The target is an aggregation promoting factor, a surface protein from Lactobacillus. Its site combines helices and loops, with tyrosines lying among charged side chains.

Target sequence: MYLPQNEDLSLLFTALYTAHSGISNSQYRKYYGRLSASERAAKLWIAKRESGYNYHARNGKYYGRFQLDSSYLHGNYSVANQERTADRYVKGRYGSWAAAKRFWLAHNLY

The binder is a nanobody, with this starting sequence: QVQLVESGGGLVQAGGSLRLSCAASGRTFRRYDMGWFRQAPGKEREFVAAIDIFGEITYYADSVKGRFTISRDNAKNTVYLQMNSLKPEDTAVYYCAALLILKGREPSESQADYWGQGTQVTVSS

This is the structural model for those sequences.
């Protein structure tokens, strides 16, 4: 009669909020929740434009949620490694996710 | 805000080797991909080699692949070009450049924000 608790219909809202798709709650807190609101917004903005938040997106040598050069992933395609690698790249190149978004707006990529 | 100074050029016989250095000053060196370009007399400046901000991705012109190696030392704010098996055709002024290599693009001089003054390399036969 009843769907199991945490049924698909209730989770449909959560799944339609695709920023949380493919990532555990604890990982989301680690890689997004600890950011300032402006940094988190910029990071999510870029993730949406690059892949629609998809950790498995592939475009030539570019892979995952942030469409990084796959050589930066060193064969580890996990959520955790994609998140760490994106943070490293953005900090190294731009200093912040907000700066990376500003670069994106000027060049239609980051 | 990035100042680039090349060194290590000179005269060398064909088959010889040289190592160019590019010393960078300024607070944002580590945020740039780095590259080497060269210009022979009467020719357009051409791409030679480039290296990403982390030193993990390298690019080479076909004419130098297997002979030239680019590297960077971010602790010393320095980029190197090791040039082996030099040919007379390698004779040129070599320029160091700070680049923002766009994703999906090959390195090009249109991506350069800063240039060094150049160092002469002359390869005699």
């Amino acid at each position: 009669m009843y769907l199991p608790q945490n049924e698909d219909l209730s989770l449909l809202f959560t799944a339609l909020y695709t920023a949380h798709s493919g990532i555990s709650n604890s990982q989301y807190r680690k890689y997004y929740g600890r950011l300032s609101a402006s940094e988190r917004a910029a990071k999510l903005w870029i993730a949406k434009r690059e892949s629609g938040y998809n950790y498995h997106a592939r475009n030539g040598k570019y892979y995952g949620r942030f469409q990084l050069d796959s050589s930066y992933l060193h064969g580890n395609y996990s959520v955790a490694n994609q998140e760490r690698t994106a943070d490293r790249y953005v900090k190294g190149r731009y200093g912040s996710w907000a700066a990376a978004k500003r670069f994106w707006l000027a060049h239609n990529l980051y | 805000q990035v100042q680039l100074v090349e060194s290590g050029g000179g005269l060398v016989q064909a088959g010889g080797s040289l190592r160019l250095s590019c010393a960078a000053s300024g607070r944002t060196f580590r945020r740039y991909d780095m590259g080497w370009f060269r210009q022979a007399p009467g020719k357009e400046r051409e791409f030679v080699a480039a290296i990403d901000i982390f030193g993990e991705i390298t690019y080479y012109a076909d004419s130098v692949k297997g002979r030239f190696t680019i590297s960077r030392d971010n602790a010393k704010n320095t980029v190197y070009l090791q040039m082996n098996s030099l040919k007379p055709e390698d004779t040129a002024v070599y320029y160091c450049a700070a680049l923002l290599i766009l994703k999906g693009r090959e390195p090009s001089e249109s991506q350069a924000d800063y240039w060094g003054q150049g160092t002469q390399v002359t390869v005699s036969s």

Numbering runs sequentially along each chain, without an antibody scheme. All structures and outcomes here are computed, and none has been confirmed by experiment. Each variant is compared with the reference, the best design at that point, and a change is carried forward only when it makes a new reference.

The first variant is D33→N in CDR1, where the binder's aspartate forms a salt bridge with target R93. If I had to sum up the prediction, it would be "much worse". No reliable binding arrangement emerges. Asparagine is about the same size but neutral, so the charge probably matters.

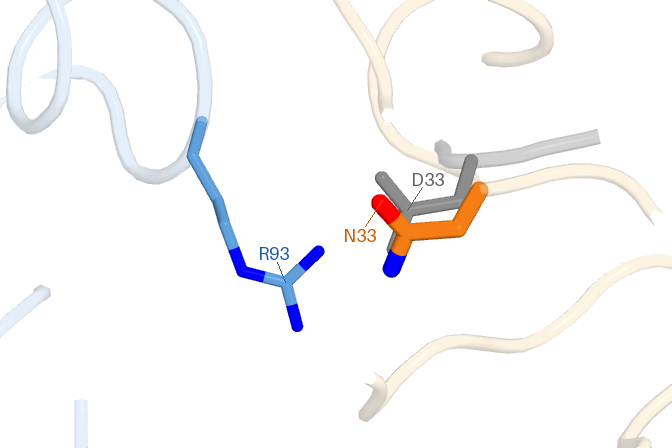
D33→N beside target R93, with the old side chain gray, the new one orange and the target's residues blue. The close-ups each come from a single predicted structure, whose polar contacts are dashed; the text goes by what most predictions agree on, which may be fewer bonds.

In CDR2, I53→L alters a side chain resting against target G92 and R93. The result is predicted to bind more tightly and becomes the reference. Leucine keeps both contacts, while binder I57 now reaches target S71 and binder L100 reaches R93. Moving the branch away from the backbone may let the loops settle closer.

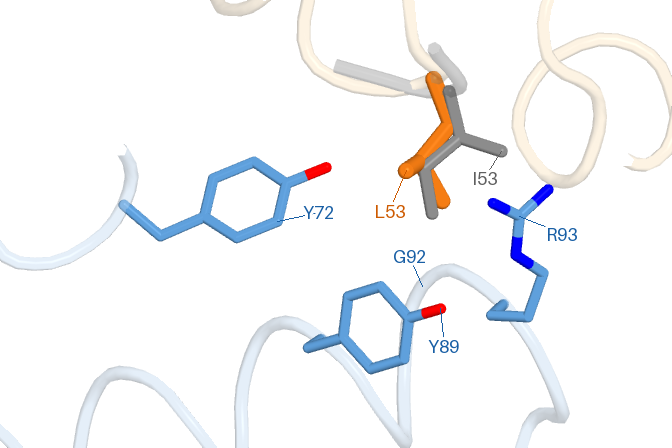
I53→L with target Y72, Y89, G92 and R93.

L100→D puts an acid in place of that CDR3 leucine touching target R93. Computationally, this variant compares very unfavorably with the reference. The aspartate makes a salt bridge to R93, but binder R31 loses its contacts with that arginine, including a backbone hydrogen bond. A second acid near D33 may disturb the arrangement around R93 more than the new bridge repays.

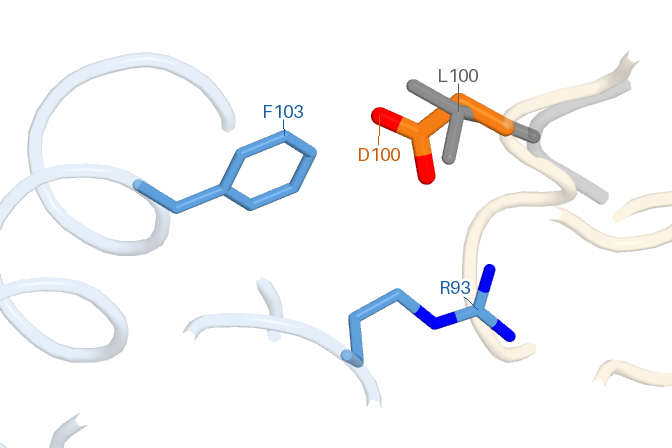
L100→D with target R93 and F103.

R31→Y changes the CDR1 arginine that lies against target R93 and makes that backbone hydrogen bond. Predicted affinity moves downward. Tyrosine keeps the bond and touches both G92 and R93, so the contacts do not explain the loss.

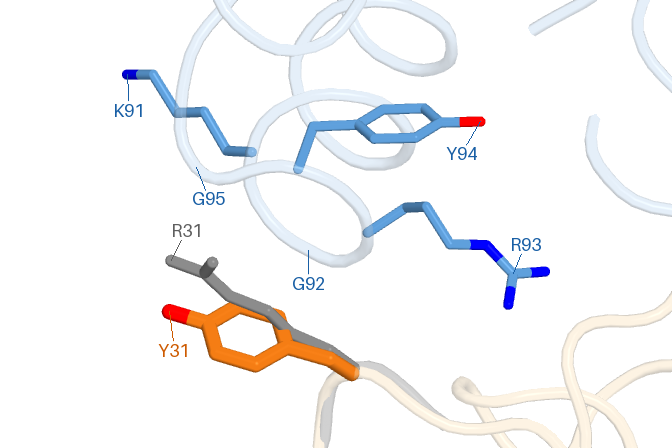
R31→Y with target K91, G92, R93, Y94 and G95.

R31→L replaces the same arginine, at target R93, with an aliphatic side chain. In brief, the prediction is far worse. Leucine still touches R93, but the backbone hydrogen bond is gone, which may be why it costs more than tyrosine.

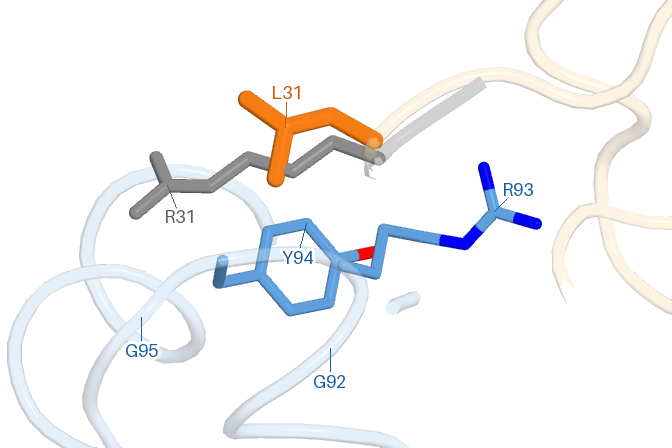
R31→L with target G92, R93, Y94 and G95.

F54→L removes a CDR2 ring that nestles among target Y72, R88, Y89 and G92. The modelled binder is much looser than the reference. Leucine reaches only the two tyrosines, and a new contact between binder L53 and Y89 does not compensate. The broad ring is probably needed to span this patch.

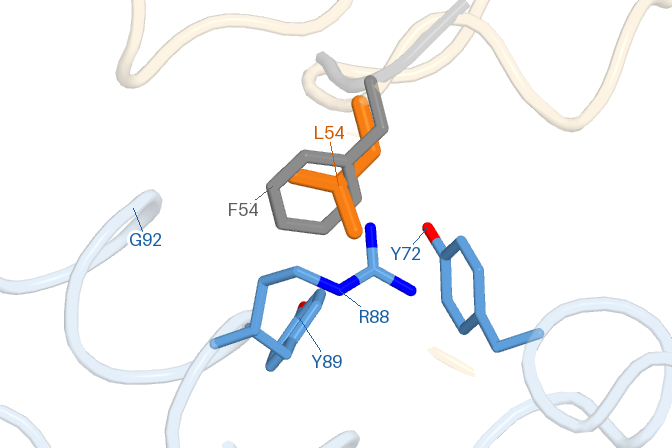
F54→L with target Y72, R88, Y89 and G92.

R31→Q puts a neutral amide in place of the arginine leaning on target R93. The computed binding compares favorably, and this variant becomes the reference. Glutamine retains only the backbone hydrogen bond, and binder I57 loses touch with target S71, so the gain does not come from added contacts. My guess is that glutamine removes a positive charge beside R93 while staying polar and flexible, a combination neither tyrosine nor leucine offers.

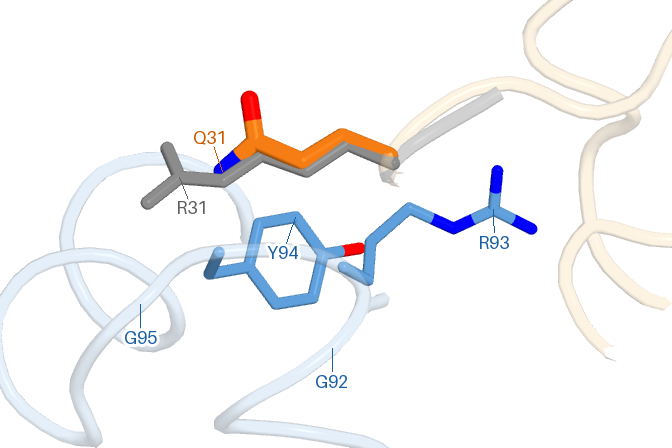
R31→Q with target G92, R93, Y94 and G95.

D52→L changes a CDR2 aspartate that sits against target Y72 and hydrogen bonds to it. Predicted affinity falls steeply. The complex can no longer be modelled with confidence, plausibly because leucine has no side-chain oxygen to accept that bond.

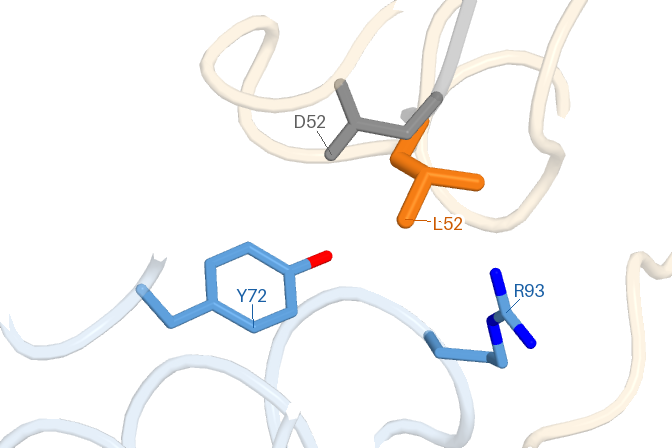
D52→L with target Y72 and R93.

D33→E lengthens the acid paired with target R93 by one carbon. The predicted verdict is much worse, and the nanobody finds no dependable placement. Taken with the asparagine result, this suggests that the salt bridge needs both the charge and the short reach of aspartate.

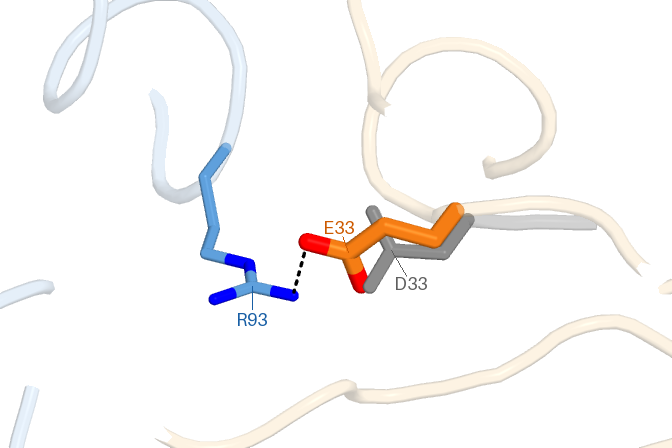
D33→E with target R93.

L53→S puts a small polar residue where leucine covers target G92 and R93. This binder is expected to be far looser, and how it would dock is uncertain. Serine likely offers too little nonpolar surface to cover the glycine and the arginine's hydrocarbon stem.

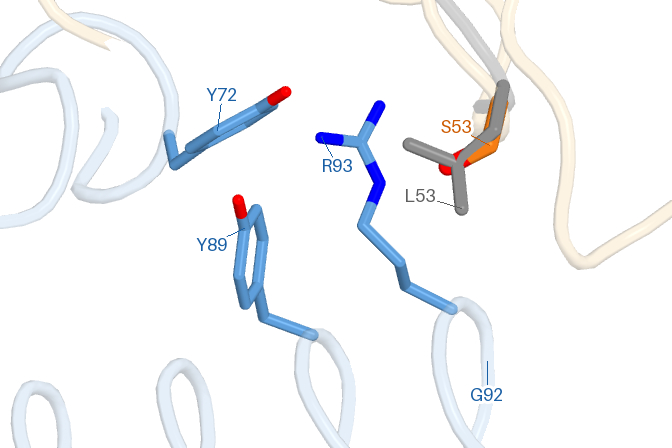
L53→S with target Y72, Y89, G92 and R93.

D52→E extends the acid that hydrogen bonds to target Y72. The calculation puts it far behind the reference, with no trustworthy complex to inspect. Charge alone is evidently insufficient, and the longer chain may carry the carboxylate past its partner.

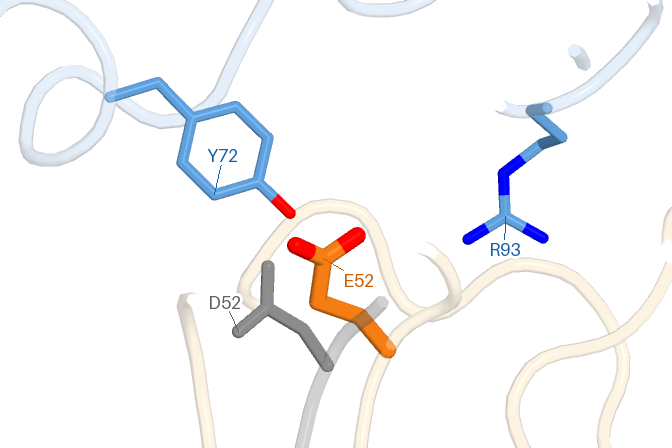
D52→E with target Y72 and R93.

In CDR3, L102→I reshapes a side chain touching target F103 and L109. Modelled affinity goes down. Isoleucine keeps L109 but loses F103, which suggests that leucine's more distant branch is what reaches the ring.

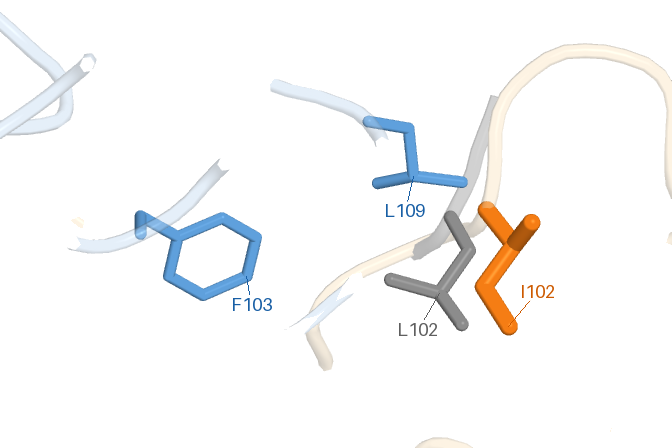
L102→I with target F103 and L109.

L53→Y brings an aromatic ring to the leucine's place over target G92 and R93. I would sum up this prediction as far worse. No convincing binding mode appears, perhaps because the ring is too bulky for the space.

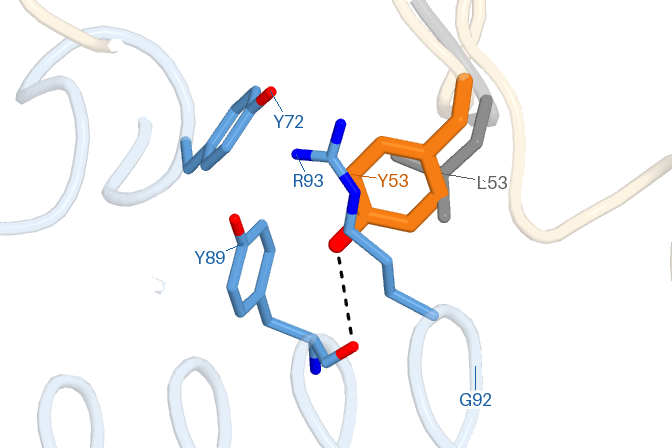
L53→Y with target Y72, Y89, G92 and R93.

L53→V shortens that same contact with target G92 and R93 while keeping it aliphatic. The predicted binder is much weaker, and its position is unresolved. Valine is small and, like the original isoleucine, branches next to the backbone, so the site seems to select for leucine's length and shape as well as its hydrophobicity.

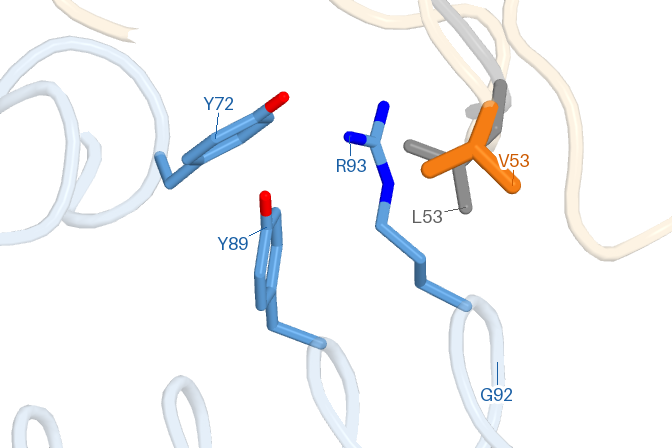
L53→V with target Y72, Y89, G92 and R93.

D52→S swaps the carboxylate at target Y72 for a hydroxyl. Computed binding compares very poorly with the reference, and the docking is again unreliable. Serine can hydrogen bond, but it is shorter and uncharged. All three replacements point to a need for a carboxylate at aspartate's distance from the backbone.

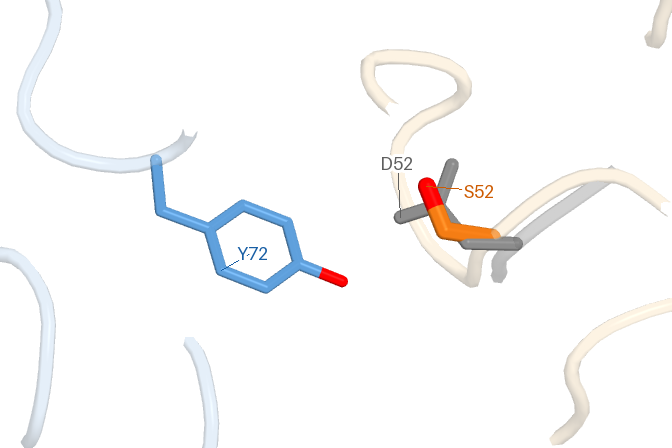
D52→S with target Y72.

G104→Y adds a ring to a CDR3 glycine whose backbone hydrogen bonds to target Y62. Predicted affinity rises, and this variant becomes the reference. The bond survives, and the new side chain also lies against Y62, probably adding aromatic contact that glycine cannot supply.

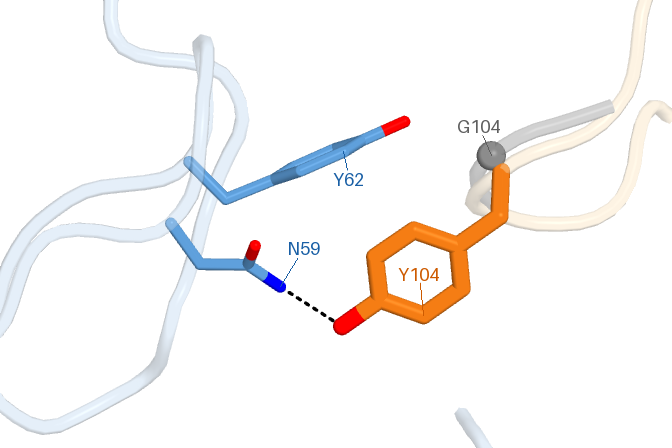
G104→Y with target N59 and Y62.

Y104→L puts an aliphatic side chain in place of that ring at target Y62. In a word, the prediction is worse. Leucine keeps both the backbone bond and the side-chain contact, so the contacts alone do not distinguish the two. A flat ring may simply match the target's tyrosine better.

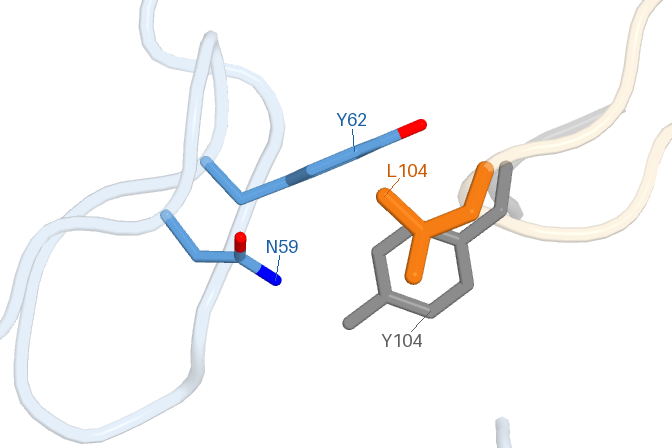
Y104→L with target N59 and Y62.

The best design overall carries R31→Q, I53→L and G104→Y. It is predicted to bind far better than the starting nanobody, with a confidently modelled interface.

Final sequence: QVQLVESGGGLVQAGGSLRLSCAASGRTFRQYDMGWFRQAPGKEREFVAAIDLFGEITYYADSVKGRFTISRDNAKNTVYLQMNSLKPEDTAVYYCAALLILKYREPSESQADYWGQGTQVTVSS

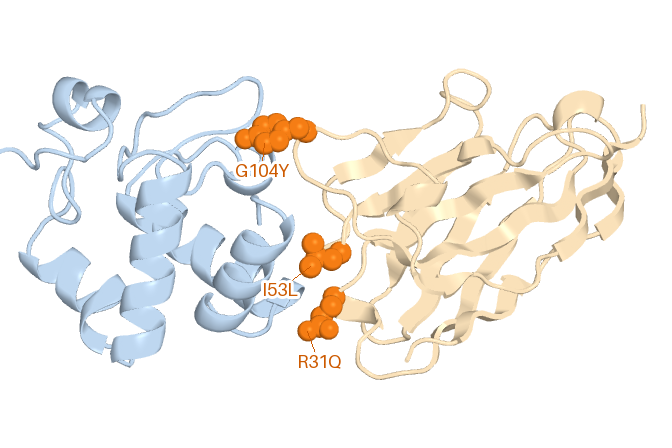
The final complex, with the target pale blue, the binder pale orange and the side chains that differ from the start as orange spheres.

The predictions favor a binder that closely surrounds target R93. That takes a short acid at binder position 33, leucines at 53 and 100, and a neutral polar glutamine at 31 that keeps the backbone hydrogen bond. Around target Y72, they favor aspartate at binder position 52 and an aromatic ring at 54 broad enough to reach R88, Y89 and G92. In CDR3, they favor leucine at 102 against target F103 and tyrosine at 104 against target Y62.

The final interface also uses binder E56 against target Y72, H74 and R88, binder I57 against D69, S71 and Y72, and binder K103 against E50, Y62 and the Q67 backbone. These positions are never varied, so their preferences remain unknown.

The modelled results argue against lengthening or neutralizing either aspartate, adding an acid at 100, putting leucine or tyrosine at 31, or trading the rings at 54 and 104 for leucine. They also disfavor anything smaller or bulkier than leucine at 53, and branching next to the backbone at 53 or 102. At this site, even a chemically conservative change can carry a large predicted cost.